# Mutating a minibinder against the phage-associated protein ECs1072

The starting design is a 66-residue minibinder whose second and third helices rest against a largely helical surface of an ECs1072 family phage-associated protein from Escherichia.

Target sequence: MSGNIYTLYKSHCENVGKYRGIEISGVVSSVEISKVESRATLLTLLDLVLHEHRKKFGTPYNQLNGKKALVHLILMKHHWMPKQINEMKFDELLLSIQDELTLDKISVTARLSRLEITNSSL

Starting design: SMSLYEQALQLARKAKKAGMSDVMIQFLVLGFLHQYVKEMKKKGKEPKTDEELDRIVKQVMAEIRQ

Folding the sequences together gives this model.
């Protein structure tokens, strides 16, 4: 599914909620809602960062589709070996790029782009 | 007739009043501006530049955070 950043965020909220077993129509604590929103925000920012990375470094012969963009970003940022990156848990990967996961560092062009939802993030 | 800035600010203020976080409000404003660009291109009109749209987002978010 593709859409703008807001529709992407709402999709992440839905997916995270389902993964955590949270019933949208039931009684849900403000703490659980906040956790879903925080995770959805993080995943949305990741999608944006990876979209911008693909546009900047993708080639006709390797467009950095899927997880390849995340692996390449980490490789360029930290100079870790691809094998090491591929063995890390997803939350460890997110931690390694935590400073990149802010709207302030994402170009306005990427923020206004049509975005694709990545499946790498659950 | 409201300017694009005024439309975005009105949307952001309504969202803040409804209890949305500042990050969620920024996502909402960006979604609105994306739709504006799409609609302008569909009409064959030149939309505001990315720089102009970025200034709108920054001004709206600064106003909301006050």
């Amino acid at each position: 599914m593709s859409g703008n950043i807001y529709t992407l965020y709402k999709s992440h909220c839905e997916n995270v909620g389902k993964y955590r077993g949270i019933e949208i129509s039931g009684v849900v604590s403000s703490v659980e809602i906040s956790k879903v929103e925080s995770r959805a925000t993080l995943l949305t920012l990741l999608d944006l960062v990876l979209h911008e990375h693909r546009k900047k470094f993708g080639t006709p012969y390797n467009q950095l589709n899927g997880k390849k963009a995340l692996v390449h970003l980490i490789l360029m940022k930290h100079h870790w070996m691809p094998k090491q990156i591929n063995e890390m848990k997803f939350d460890e990967l997110l931690l390694s790029i935590q400073d990149e996961l802010t709207l302030d560092k994402i170009s306005v062009t990427a923020r206004l782009s049509r975005l694709e939802i990545t499946n790498s993030s659950l | 007739s409201m300017s694009l800035y005024e439309q975005a600010l009105q949307l952001a203020r309504k969202a803040k009043k409804a209890g949305m976080s500042d990050v969620m409000i920024q996502f909402l404003v960006l979604g609105f501006l994306h739709q504006y660009v799409k609609e302008m291109k569909k009409k064959g009109k030149e939309p505001k530049t990315d720089e102009e749209l970025d200034r709108i987002v920054k001004q709206v978010m600064a106003e909301i955070r006050q």

All structures and binding effects described here are computed, not measured. Residues belong to the binder unless marked as the target's.

On helix 2, Phe27 nestles among target Ile5, Tyr6, Tyr9, Thr41, Thr44, Leu45 and Leu103, flanked by Met24, Leu28 and Leu30. On helix 3, Asp50 hydrogen-bonds to target Thr109, and Asp54 forms a salt bridge with target Arg111. Each mutant is built on and compared with the best design so far, called the template.

## Lysine in place of Gly31, glutamate in place of Leu33, tyrosine in place of His34

This mutant ranks worse. It has no reliable pose, but Gly31 lies close to target Asn4, Ile5 and Tyr6, where a long lysine may not fit.

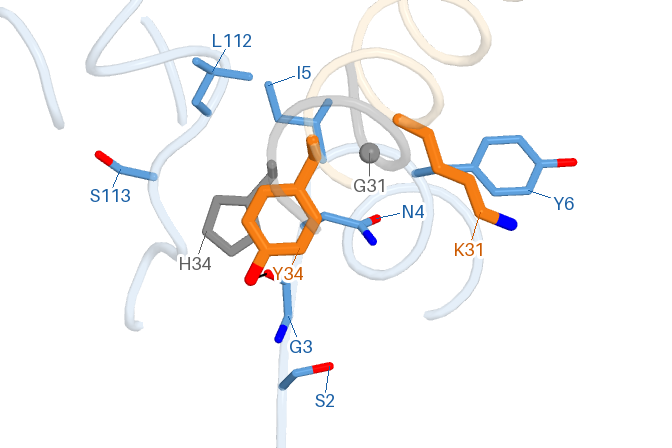
Tyr34 and Lys31 near target Asn4, Ile5 and Leu112, with old side chains gray, new ones orange and target residues blue. In every panel, a dashed line is a polar contact in that particular model; the text goes by what most predictions agree on, which may be fewer bonds.

## Isoleucine in place of Phe27, tyrosine in place of Leu28, serine in place of Asp50

The modelled interaction gets much weaker, and no dependable pose emerges. Branched isoleucine probably cannot reproduce the ring's broad packing, while serine may not reach target Thr109.

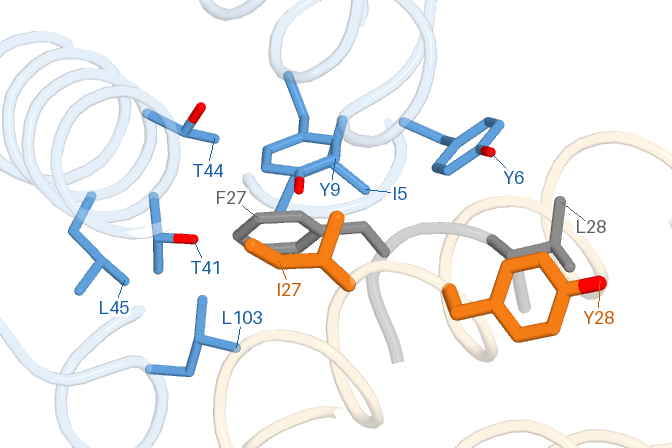
Ile27 and Tyr28 near target Ile5, Tyr6 and Tyr9.

## Alanine in place of Met24 and Phe27, isoleucine in place of Leu28

Predicted affinity falls steeply. The placement is uncertain, but the alanines remove most of the nonpolar bulk that lay around target Tyr9.

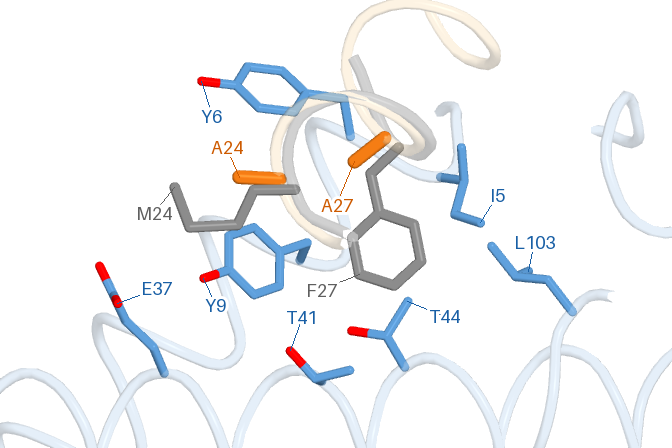
Ala27 and Ala24, laid onto the template's pose, near target Tyr9 and Glu37.

## Glutamine in place of Phe27 and Leu28, alanine in place of Leu30, asparagine in place of Asp50

This combination greatly underperforms in silico and cannot be placed reliably. Polar or shortened side chains presumably cover target Ile5 and Tyr6 less well than the original hydrophobic cluster.

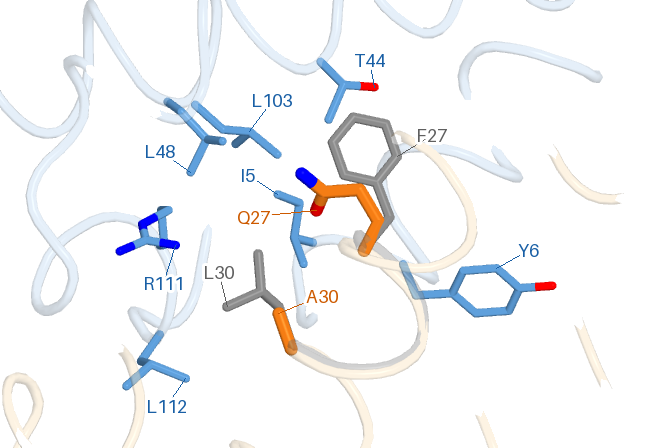
Gln27 and Ala30, laid onto the template's pose, near target Ile5 and Leu103.

## Glutamate in place of Gln26, alanine in place of Gly31, asparagine in place of Asp54

Predicted affinity falls. In the template, Gln26 and Asp54 both engage target Arg111. Neutral asparagine cannot keep the salt bridge, although an uncertain pose leaves the cause open.

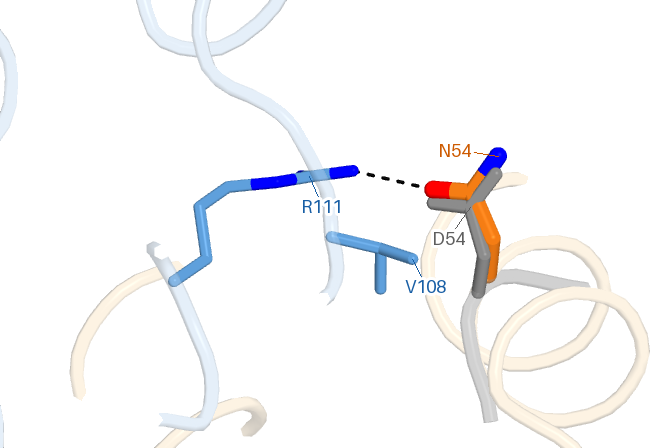
Asn54 near target Val108 and Arg111.

## Alanine in place of Leu30, aspartate in place of Gly31, tyrosine in place of Asp54

The mutant ranks far worse, with no trustworthy pose. Likely costs include trimming the leucine that meets target Ile5 and removing the charge paired with target Arg111.

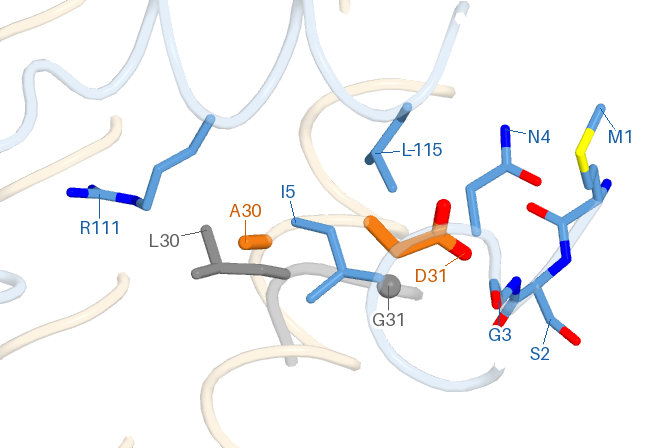
Asp31 and Ala30 near target Asn4, Ile5 and Arg111.

## Glutamate in place of Gln10, tyrosine in place of Met24, alanine in place of His34, phenylalanine in place of Val57

Predicted affinity rises sharply, and this mutant becomes the template. Whereas Met24 lay against target Tyr9 and Glu37, Tyr24 both packs against and hydrogen-bonds to target Tyr6. Ala34 keeps histidine's contacts with target Asn4 and Leu112 but gives up target Ser113. Phe57 only grazes the target, and Glu10 makes no lasting contact.

Nearby, Ser21 gains a hydrogen bond to target Glu37, Leu30 trades target Arg111 for Leu103, and Phe27 loses target Leu45 and Leu103. A polar aromatic at 24 and less bulk at 34 may seat the helix better, but no mutation is tested alone.

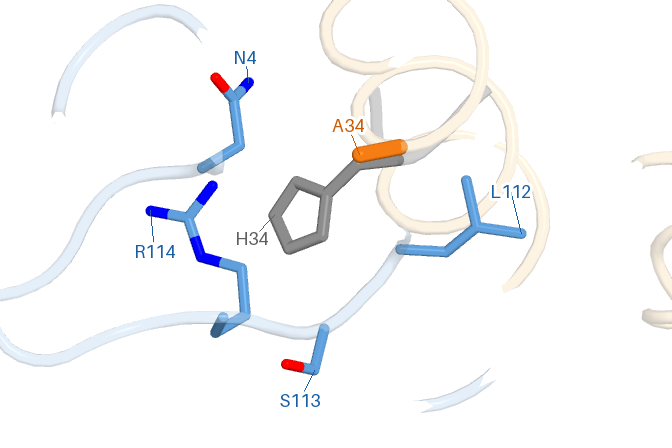
Ala34 near target Asn4, Leu112 and Ser113.

## Lysine in place of Met20, Val23 and Glu46

This mutant outperforms the template in silico and replaces it. Val23 touched target Tyr9; Lys23 lies against target Thr41 instead, and Tyr24 now also reaches target Tyr9. The loop lysines, 20 and 46, have no stable partners on the target, so contacts explain no contribution from them.

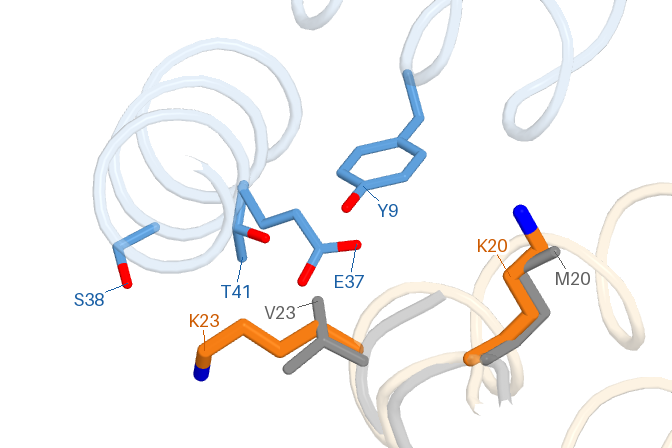
Lys23 and Lys20 with target Tyr9, Glu37 and Thr41.

## Methionine in place of Leu30 and Asp54, leucine in place of Gln35

The modelled interaction weakens greatly. Met30 retains leucine's partners and adds target Arg111, while position 35 stays peripheral. Met54 touches that arginine without a salt bridge, suggesting that packing cannot replace the charge pair.

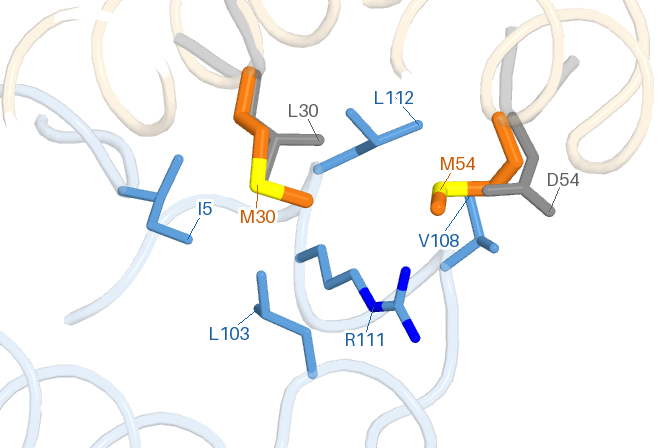
Met30 and Met54 near target Ile5, Val108 and Arg111.

## Leucine in place of Phe27, asparagine in place of Leu28, glutamine in place of Asp54

These mutations rank far worse, and the pose is unresolved. Leucine is hydrophobic but may underfill the ring's site, and glutamine offers target Arg111 no charge.

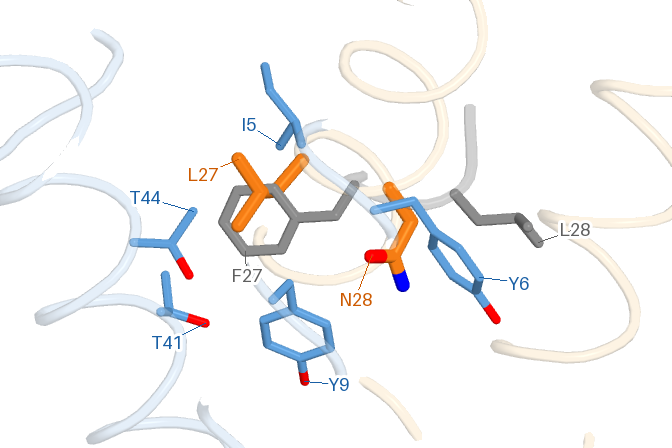
Leu27 and Asn28 near target Ile5, Tyr6 and Tyr9.

## Proline in place of Ser21, tyrosine in place of Phe27, aspartate in place of Leu30

Predicted affinity drops sharply, leaving no credible pose. Proline lacks the hydroxyl that bonds to target Glu37, and the other mutations may bury polar groups against target Ile5.

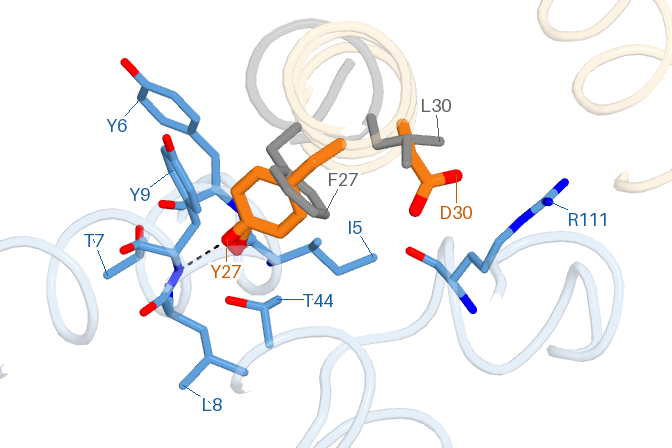
Tyr27 and Asp30 near target Ile5, Tyr9 and Arg111.

## Tyrosine in place of Leu28 and Asp54, serine in place of Gly31

The mutant underperforms by a wide margin in silico. Tyr28 still meets target Tyr6, and Ser31 hydrogen-bonds to target Asn4, as glycine's backbone did. Tyr54 exchanges the salt bridge for a hydrogen bond to target Asp104, and Phe27 loses target Tyr6. These losses may outweigh the new contacts.

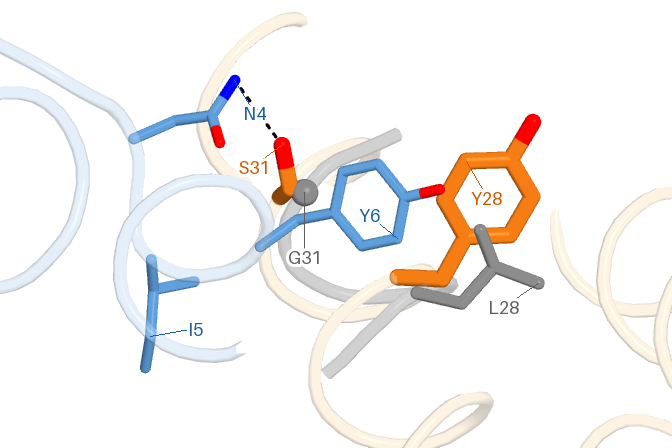
Ser31 and Tyr28 near target Asn4, Ile5 and Tyr6.

## Glutamine in place of Ser21, isoleucine in place of Leu30 and Phe57

The modelled interaction becomes far weaker. Gln21 loses the hydrogen bond to target Glu37, Ile30 swaps target Leu103 for Arg111, and Ile57 has no persistent contact. Side-chain shape seems to matter even when polarity is conserved.

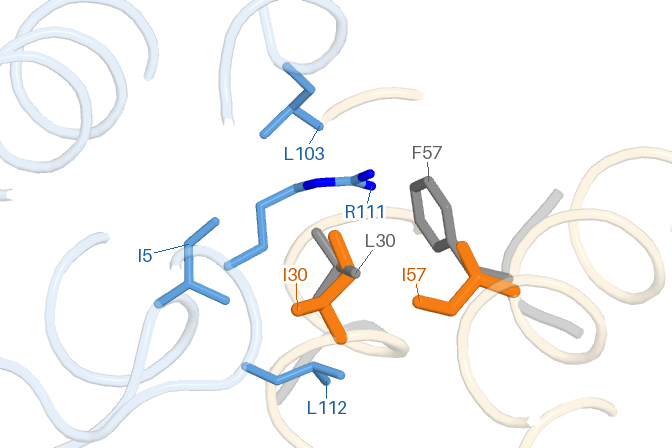
Ile30 and Ile57 with target Ile5, Leu103 and Arg111.

## Valine in place of Gln35, glutamate in place of Lys38 and Lys45

Predicted affinity is essentially unchanged, so the template stays. Glu38 turns a like-charge encounter with target Arg114 into a salt bridge, while positions 35 and 45 make little or no contact. The bridge may be worth little, or be offset as Lys23 loses target Thr41 and Gly31 its bond to target Asn4.

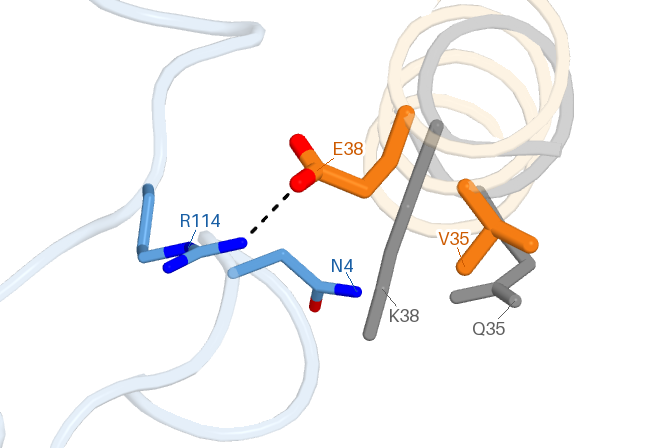
Glu38 and Val35 near target Asn4 and Arg114.

## Lysine in place of Glu10, alanine in place of Tyr24 and Gln26

This mutant ranks much worse. Ala24 keeps target Tyr9 but loses both packing and hydrogen bonding with target Tyr6. Ala26 only brushes target Leu103, which Leu30 also releases. With position 10 still outside the interface, the two truncations are the likelier causes.

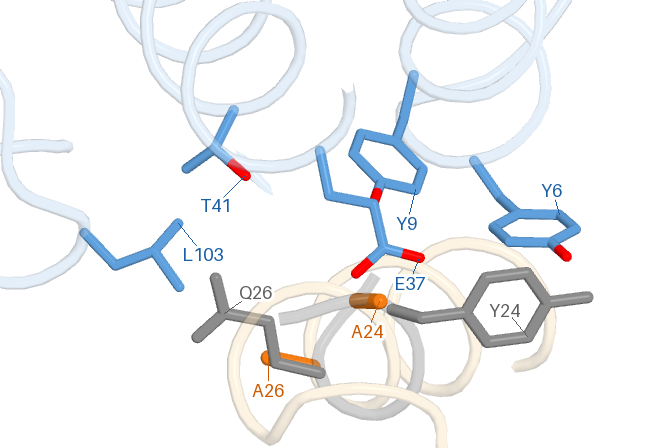
Ala24 and Ala26 near target Tyr6, Tyr9 and Leu103.

## Glutamine in place of Tyr24, glycine in place of Ala34, arginine in place of Lys38, serine in place of Asp54

Predicted affinity falls a long way, and the binder shifts. Gln24 merely skims the target tyrosines, Arg38 grazes target Asn4, and Gly34 and Ser54 lose their predecessors' contacts. Glycine may also destabilize helix 2.

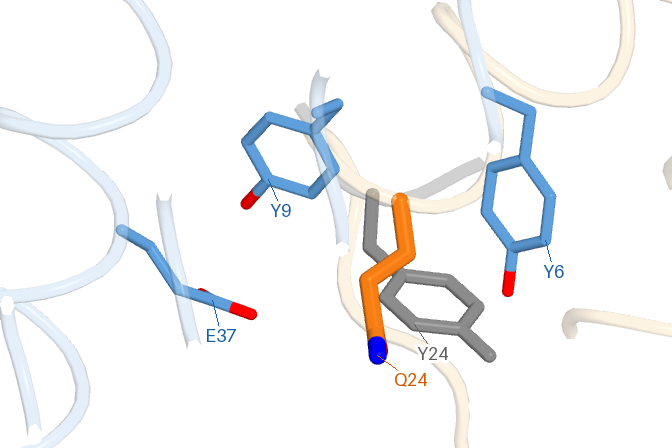
Gln24 near target Tyr6, Tyr9 and Glu37.

## Asparagine in place of Leu28, phenylalanine in place of Leu30, glutamine in place of Leu33

In silico, this mutant underperforms heavily. The mutated positions keep their partners and Phe30 adds target Arg111, so their contacts explain little. The larger ring might disturb the fit, since Gly31 loses its bond to target Asn4 and Leu53 leaves target Leu112.

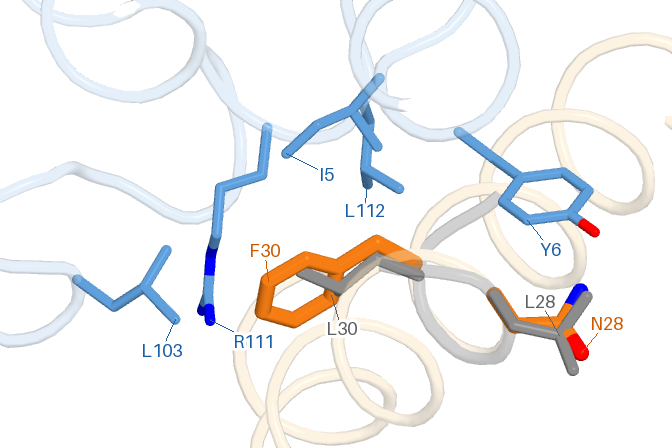
Phe30 and Asn28 near target Ile5, Tyr6 and Arg111.

## The final design and what the target wants

The best design carries Glu10, Tyr24, Ala34 and Phe57, together with Lys20, Lys23 and Lys46. It ranks far better than the start, and its interface is confidently predicted.

Final design: SMSLYEQALELARKAKKAGKSDKYIQFLVLGFLAQYVKEMKKKGKKPKTDEELDRIFKQVMAEIRQ

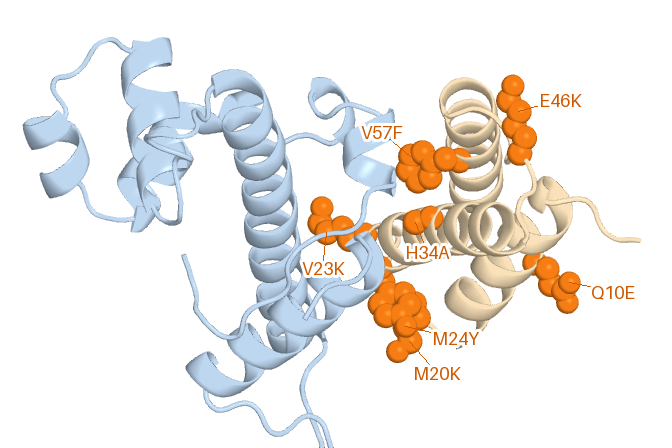
The final complex, with the target pale blue, the binder pale orange and mutated side chains as orange spheres.

Because every mutant combines mutations, individual preferences are inferences. The predictions favor a hydrophobic centre on helix 2: phenylalanine at 27 among target Ile5, Tyr6, Tyr9, Thr41 and Thr44, with leucines at 28 and 30. Around it, they favor tyrosine at 24 bonded to target Tyr6, serine at 21 for target Glu37, glutamine at 26 against target Leu103, and small Gly31 and Ala34 beside target Asn4. On helix 3, they favor Leu53 against target Leu112 and aspartates at 50 and 54 for target Thr109 and Arg111.

The predictions argue against replacing Phe27 or Leu30, shrinking Tyr24, enlarging Gly31 or neutralizing Asp54. An added contact, even a salt bridge to target Arg114, need not raise predicted affinity.